Design review of a minibinder against an alphaproteobacterial peptidoglycan ligase

The target is UDP-N-acetylmuramoylalanyl-D-glutamate--2,6-diaminopimelate ligase from Alphaproteobacteria, an enzyme that helps build the peptide stem of cell wall peptidoglycan. The sequence used here may represent just one domain of it.

Target sequence: MERAVVLPNGASAYVDYAHTPDALARLLASLRPHARGKLVVVFGAGGDRDRGKRPLMAQEAARGADVAIITDDNPRTENAAAIRAEVRTGAPDALEIGGRRQAIAEALSMLGPDDVLVVAGKGHEQGQIIGTEVHPFDDAAVLRELAGAQTSATSKQANPA

The binder is a 63-residue miniprotein with two helices joined by a loop.

Starting binder sequence: SNAERGLRLYGEYIRKAHRASQRADAKLARLSLGDRAGRQRVEAENDRELRVLNPDFDRKKAQ

Computed backbone of the complex, before any changes:
Amino acid sequence: MERAVVLPNGASAYVDYAHTPDALARLLASLRPHARGKLVVVFGAGGDRDRGKRPLMAQEAARGADVAIITDDNPRTENAAAIRAEVRTGAPDALEIGGRRQAIAEALSMLGPDDVLVVAGKGHEQGQIIGTEVHPFDDAAVLRELAGAQTSATSKQANPA
Amino acid sequence: SNAERGLRLYGEYIRKAHRASQRADAKLARLSLGDRAGRQRVEAENDRELRVLNPDFDRKKAQ
């Protein structure tokens, strides 16, 4: 696990590779002492992988964190919403946010000064596998970008598309 | 200490799990989407590798 950023209010955000039920349990247990406030986890299951782990991952996330947010990891050839639905069966009260960037943004918005966030599943991977294509996506880079945007309210001009 | 040993064992486990996932993706990238049997074999191999990693961790933890 790596601390990717510390927010202006003092909250910490981490990235890690944990992508199994046992790995999530170990990750959250190791972070719990560092969270004097809430421990928040953003995670998802991979497609084209063992499906039996999906509810168990959610159970461990809900057990080990105060807030669990189910999002997309690498859907690969599977439907991303279907993967999330299977994961959610293990933690029906967990938040579910499709779109990994949006899930990270929501998680950051709920952090108080003593809170800890971990974004699990990708670690330092720089891609998200959708179908057979790799789309650029780096959890740590997204965390730093969004945390910076919270302190920098204005760009001088919106970039025209 | 037990905390330091626990962190080292987690690090060993998660790096091996990540490399196993990378190997599976490299194999899937060489297979056509229509090769369902080949793709299923790669998925099953990855699942078996992950299950093996748990017993290694548990044995080291019990020492």

All structures and binding effects described here come from computation, and none has been measured in the laboratory.

The site on the target takes in a strand residue, Asp16, the loop from Tyr17 to Thr20, the helix that carries Ala23 and Arg26, and a charged loop made up of Asp48, Arg49 and Asp50. In the starting model, the binder's first helix runs across this surface. Its Tyr10 hydrogen bonds to target Asp16 and lies against Ala23 and Arg26, its Ile14 rests on target Tyr17 and Ala18, and its Asp25 forms salt bridges with target Arg49 and Arg76. On the binder's second helix, Arg39 pairs with target Asp48, while Glu43 and Asp47 sit near target Asp48 and Asp50, respectively.

Each mutant is made from, and compared with, the best design up to that point, called the parent sequence. Mutations always refer to the binder.

1. With D47N/V52R/N54D, predicted binding is much stronger. All three mutations lie on the second helix. Binder Asp47 presses against target Asp50, putting negative charges side by side, whereas the neutral Asn47 only grazes it. Position 52 has no lasting contact as either Val or Arg. At position 54, Asn brushes target Asp22 and Arg26, and Asp brushes only Arg26. The whole binder also shifts, so that its Ala3 meets target Pro33 and the His34 region through packing and a backbone hydrogen bond, respectively, and its Leu7 settles on target Ser30. In exchange, binder Tyr10 leaves Ala23, and the hydrogen bonds from binder Tyr13 to target Thr20 and from binder His18 to target Glu125 disappear. Relief of charge repulsion is a plausible contributor, but no single mutation can be credited. This mutant becomes the parent sequence.

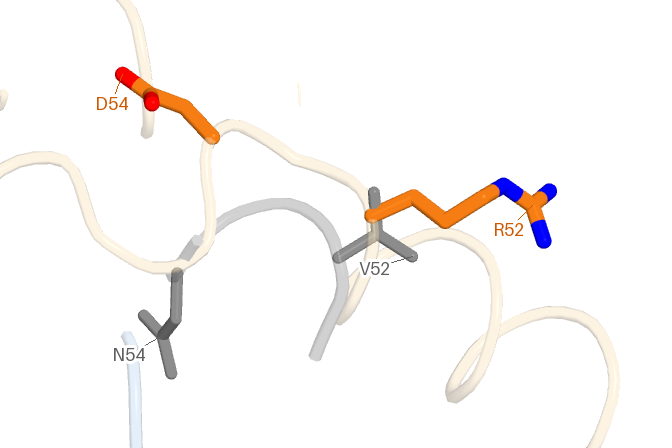
Close-up of N54D and V52R with the old binder laid onto the new pose, showing old side chains in gray and new ones in orange; target residues, blue in these close-ups, are too distant to be drawn here. Here and below, any dashes link polar atoms that lie close in one sampled model; the text follows the consensus of the predictions, so the two can differ.

2. Y10Q/I14H/D56F makes predicted binding much weaker. In the parent sequence, Tyr10 is surrounded by target Met1, Asp16, Arg26, Leu27 and Ser30 and hydrogen bonds to Asp16. Binder Ile14 covers target Tyr17 and Ala18, while binder Asp56 is only at the fringe of target Arg26. The mutant cannot be placed reliably on the target, so its contacts are unknown. Putting more polar side chains at two neighboring packing positions is a likely cause, though Phe56 may also matter. The mutations are dropped.

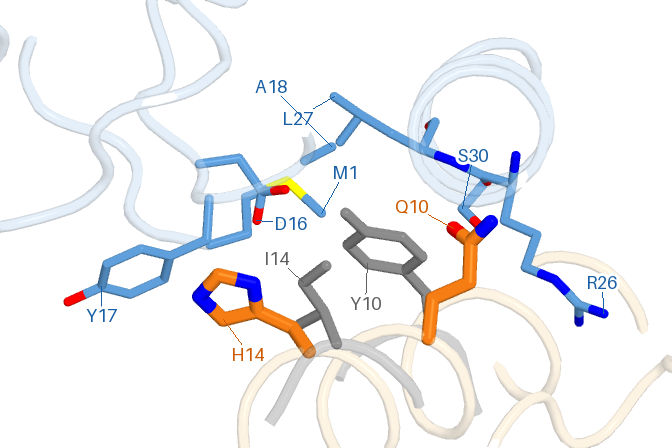
Y10Q and I14H laid onto the parent pose, with target Met1, Asp16, Tyr17, Ala18, Arg26, Leu27 and Ser30.

3. The single mutation P55A gives stronger predicted binding. Neither Pro55 nor Ala55 keeps a steady contact with the target, so direct interactions do not explain the gain. Proline lacks a backbone amide hydrogen and tends to disturb helices, whereas alanine favors them. The change may therefore steady this part of the second helix, where binder Asp54, Phe57 and Asp58 all engage target Arg26 in the resulting model. Ala55 is carried forward in the new parent sequence.

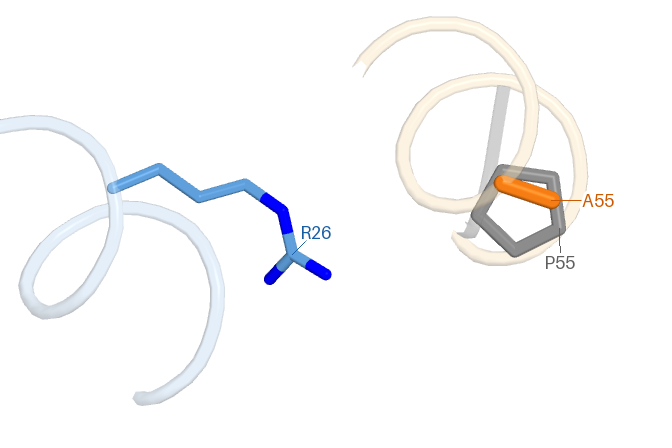
P55A on the binder's second helix, shown with target Arg26.

4. Predicted binding is much weaker for I14H/L28D/D54R, and no dependable pose emerges. Each mutation alters an existing contact. Binder Ile14 packs on target Tyr17 and Ala18, binder Leu28 lies along target Arg49, and binder Asp54 forms a salt bridge with target Arg26 despite the nearby Asp22. His14 and Asp28 exchange hydrocarbon surface for polar groups, and Arg54 would bring a positive charge up to Arg26. Any of these could be responsible, and the parent sequence is retained.

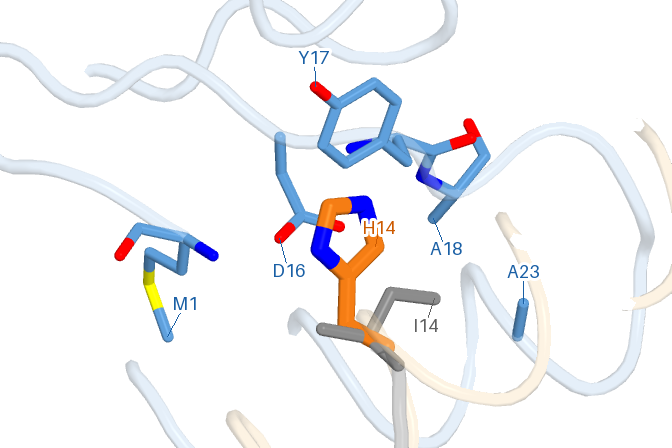
I14H laid onto the parent pose, with target Met1, Asp16, Tyr17, Ala18 and Ala23.

5. I14F on its own leads to much weaker predicted binding. The fit of binder Ile14 against target Tyr17 and Ala18 gives way to a complex that cannot be modelled with confidence. Phenylalanine is hydrophobic too, so nonpolar character is evidently not enough. The likely requirement is shape, with a compact, branched side chain fitting where a broad, rigid ring does not. That reading is also consistent with the His14 mutants. Ile14 stays.

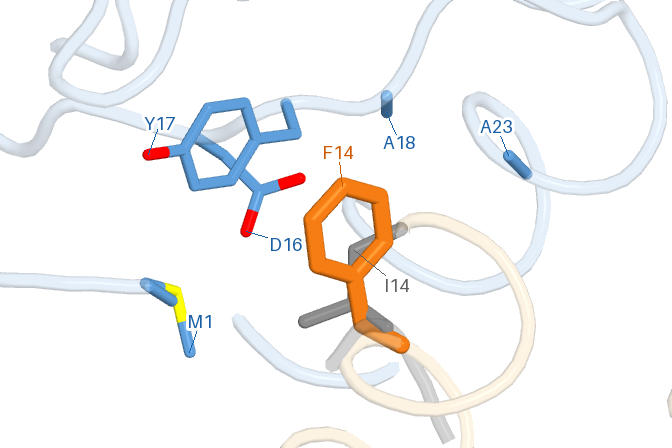
I14F shown with target Met1, Asp16, Tyr17, Ala18 and Ala23.

6. For E43K, predicted binding is weaker. Binder Glu43 sits close to target Asp50, so a positive charge might seem a better match, but Lys43 finds no steady partner. Other contacts with the same loop are lost as well: binder Leu28 with Arg49, binder Leu33 with Asp48, and the hydrogen bond from binder Arg39 to the Asp48 backbone. The loop carries both signs of charge, and a lysine near target Arg49 and binder Arg39 may unsettle the arrangement. The parent sequence keeps Glu43.

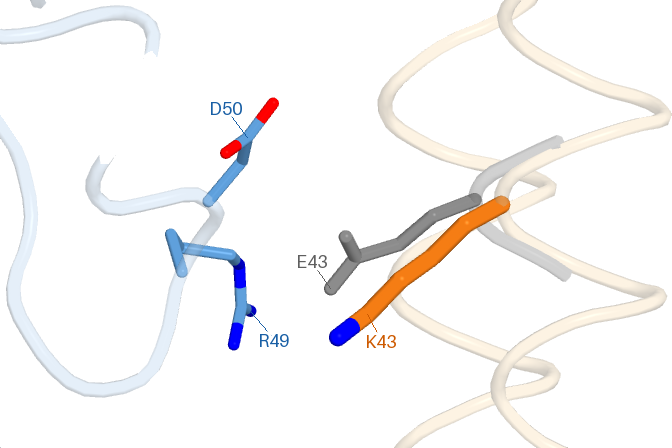
E43K shown with target Arg49 and Asp50.

7. D25M results in weaker predicted binding. Binder Asp25 forms a salt bridge with target Arg49, while the uncharged Met25 makes no persistent contact. Binder Leu28, Leu33 and Arg39 also lose their hold on target Arg49 and Asp48. This suggests that the salt bridge helps keep the target loop against the binder, supporting the contacts around it. The mutation is not kept.

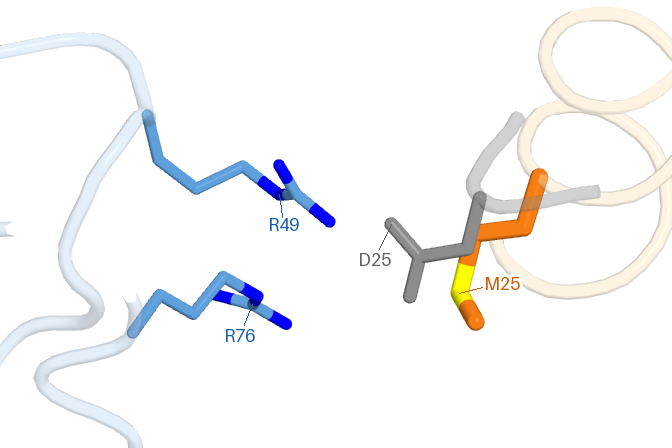
D25M shown with target Arg49 and Arg76.

8. G6L leaves predicted binding essentially unchanged. Gly6, near the start of the first helix, scarcely reaches target Ser30, and Leu6 packs against it. The position has room for a larger side chain, but covering a small polar residue at the edge of the interface apparently adds little. The parent sequence continues with Gly6.

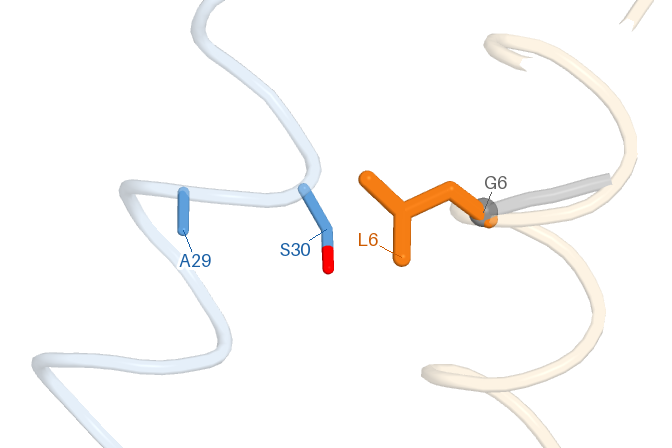
G6L shown with target Ala29 and Ser30.

9. Predicted binding is weaker with Y13F. Both Tyr13 and Phe13 lie against target Ala23 and Arg26, and the tyrosine's hydrogen bond to target Thr20 is already absent from the parent sequence. The contacts therefore do not account for the difference. The hydroxyl may simply suit the polar surroundings better than a bare ring does. Tyr13 is retained.

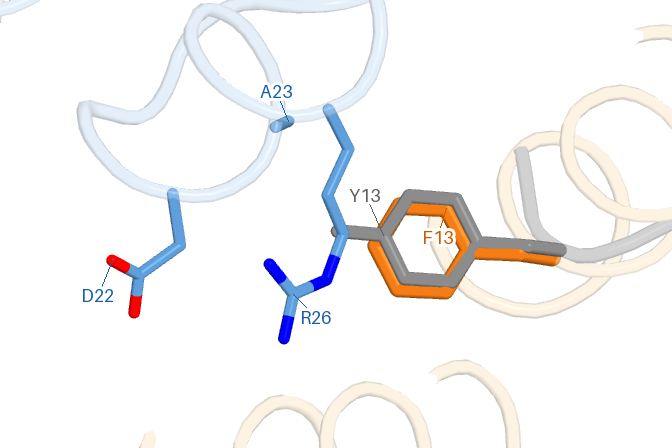
Y13F shown with target Asp22, Ala23 and Arg26.

10. The D25S mutant shows weaker predicted binding. In place of the salt bridge from binder Asp25 to target Arg49, Ser25 makes only a glancing contact. Serine is polar, but it is shorter than aspartate and has no charge. Taken with D25M, this points to a need for the carboxylate itself, and Asp25 stays.

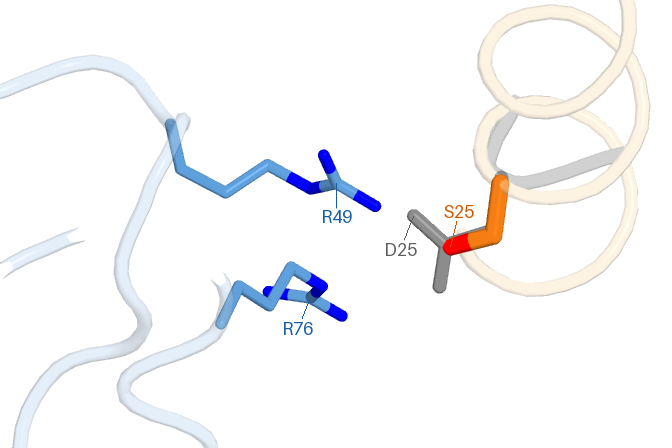
D25S shown with target Arg49 and Arg76.

11. Y10M alone makes predicted binding much weaker, and the mutant has no well-defined placement on the target. Binder Tyr10 fills the space among target Met1, Asp16, Arg26, Leu27 and Ser30. Methionine offers nonpolar bulk, but it has neither the flat ring nor the hydroxyl that bonds to Asp16. Tyr10 thus appears to be an anchor, although this mutant cannot separate the ring's contribution from the hydroxyl's. The parent sequence is unchanged.

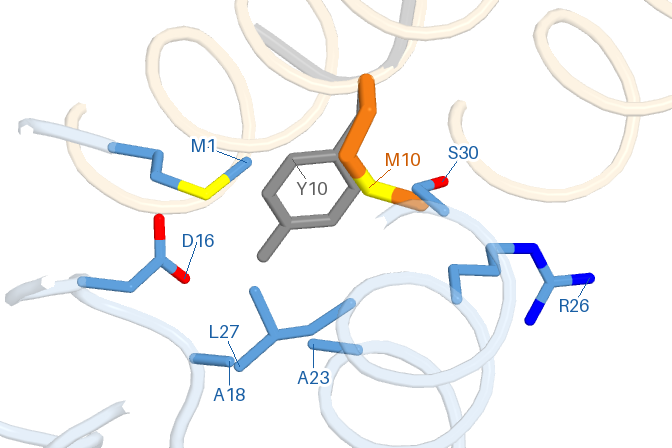
Y10M laid onto the parent pose, with target Met1, Asp16, Ala18, Ala23, Arg26, Leu27 and Ser30.

12. With A3W/D54Y/D58W, predicted binding is much weaker and the pose becomes uncertain. In the parent sequence, Ala3 sits against target His34 with a backbone hydrogen bond, and Asp54 and Asp58 each form a salt bridge with target Arg26. The aromatic replacements remove that charge pairing, and Trp3 may be too large for the close approach to His34. Their individual effects cannot be separated, and none is carried forward.

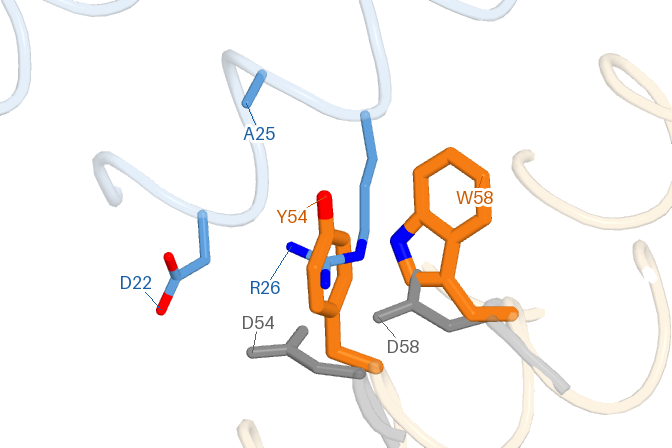
D54Y and D58W laid onto the parent pose, with target Asp22, Ala25 and Arg26.

13. Y10R/I14N/F57Y yields much weaker predicted binding, with no trustworthy model of the complex. Arg10 could in principle pair with target Asp16, but it would put a positive charge beside target Arg26 and give up the tyrosine ring. Asn14 is a polar substitute for the isoleucine on target Tyr17 and Ala18, and Tyr57 adds a hydroxyl to a ring that packs on Arg26. Given the single mutants at positions 10 and 14, those changes are the likelier causes. The mutant is set aside.

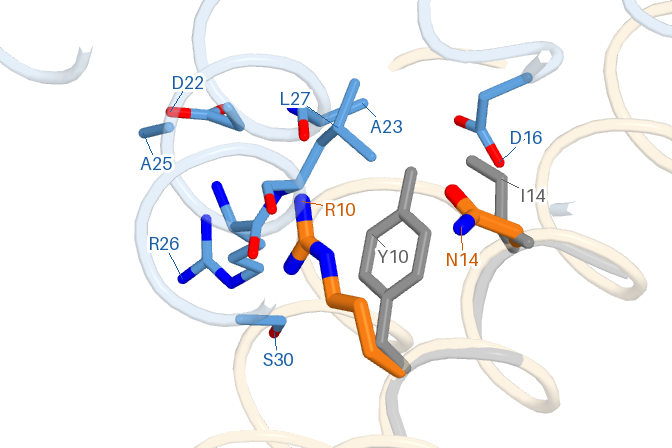
Y10R and I14N laid onto the parent pose, with target Asp16, Asp22, Ala23, Ala25, Arg26, Leu27 and Ser30.

14. Predicted binding is much weaker for Y13D/D25L/F57I, which cannot be positioned with confidence. Binder Tyr13 and Phe57 both lay aromatic rings against target Arg26, with Tyr13 also covering Ala23, and the mutant has neither ring. Leu25 additionally removes the charge that pairs with target Arg49. The loss may reflect damage to both regions of the site at once. The parent sequence stands.

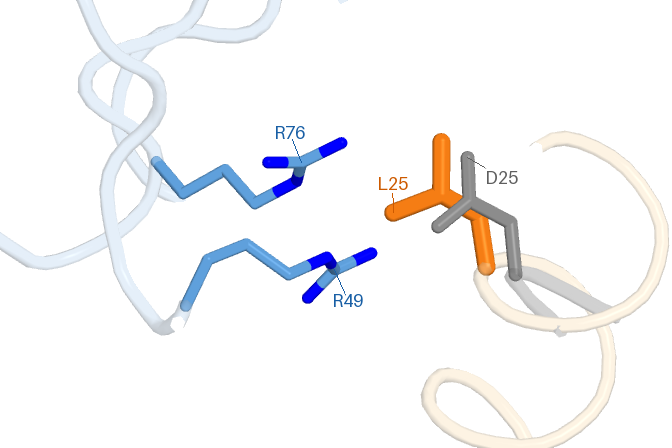
D25L laid onto the parent pose, with target Arg49 and Arg76.

15. Y10I/S21Q/D54V gives much weaker predicted binding and no reliable pose. Ile10 cannot reproduce the reach of Tyr10 or its hydrogen bond to target Asp16, and Val54 cannot form the salt bridge to target Arg26. Binder Ser21 only skims target His19, and the effect of a longer Gln there is unknown. The result fits the apparent need for Tyr10 without isolating it. These mutations are dropped.

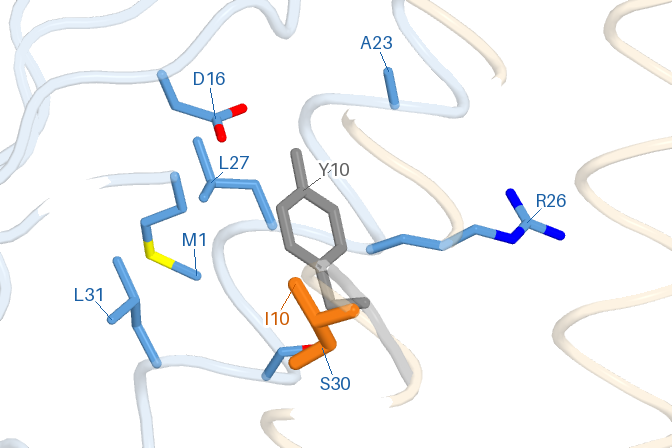
Y10I laid onto the parent pose, with target Met1, Asp16, Ala23, Arg26, Leu27, Ser30 and Leu31.

16. For E4Q/D25N/R39L, predicted binding is weaker. Position 4 has only a marginal contact with target His34 as either Glu or Gln. Asn25 still reaches target Arg49, but through a hydrogen bond instead of a salt bridge. Leu39 lacks the hydrogen bond that Arg39 makes to the target Asp48 backbone, and binder Leu33 also leaves Asp48. Removing the like-charge pairing of binder Arg39 with target Arg49 apparently does not make up for these losses, which cannot be assigned to one mutation. The mutant is not adopted.

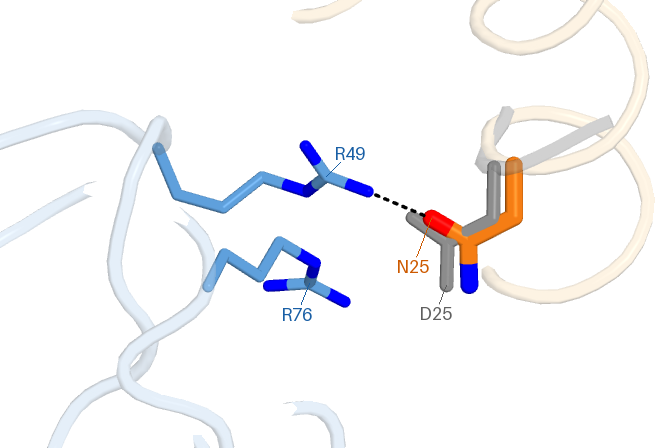
D25N shown with target Arg49 and Arg76.

The best design overall is the one from mutant 3, which carries D47N/V52R/N54D/P55A. Its predicted binding is much stronger than that of the starting binder, and its interface is modelled with confidence.

Final binder sequence: SNAERGLRLYGEYIRKAHRASQRADAKLARLSLGDRAGRQRVEAENNRELRRLDADFDRKKAQ

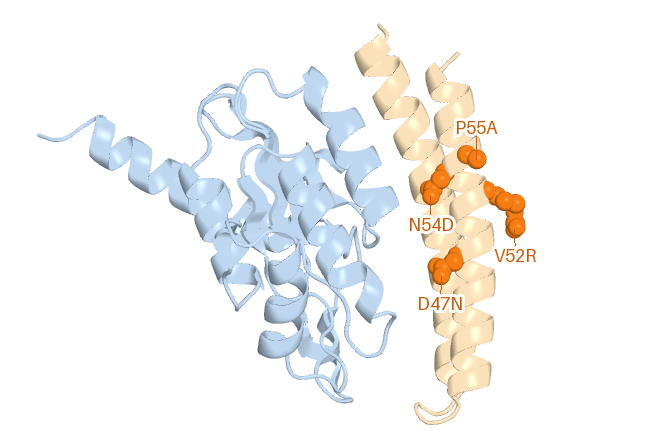
The whole final complex, with the target in pale blue, the binder in pale orange and the side chains that differ from the start as orange spheres.

For this target, the predictions favor a first helix anchored by Tyr10, with its ring packed near target Leu27 and its hydroxyl available to Asp16, and by a compact, branched Ile14 on target Tyr17 and Ala18. They prefer Tyr to Phe at binder position 13 and an acidic Asp25 opposite target Arg49. In the favored model, binder Asp54, Phe57 and Asp58 surround target Arg26, Ala3 and Leu7 meet target His34, and Leu28, Leu33 and Arg39 hold the charged loop, although none of these residues is tested alone. Ala is preferred to Pro at position 55, and a neutral residue at position 47 is a reasonable choice beside target Asp50.

The predictions argue against replacing Tyr10, putting a ring at position 14, neutralizing Asp25 or reversing the charge of Glu43 merely because an acidic target residue is near. Extra bulk at position 6 is tolerated but brings no predicted gain.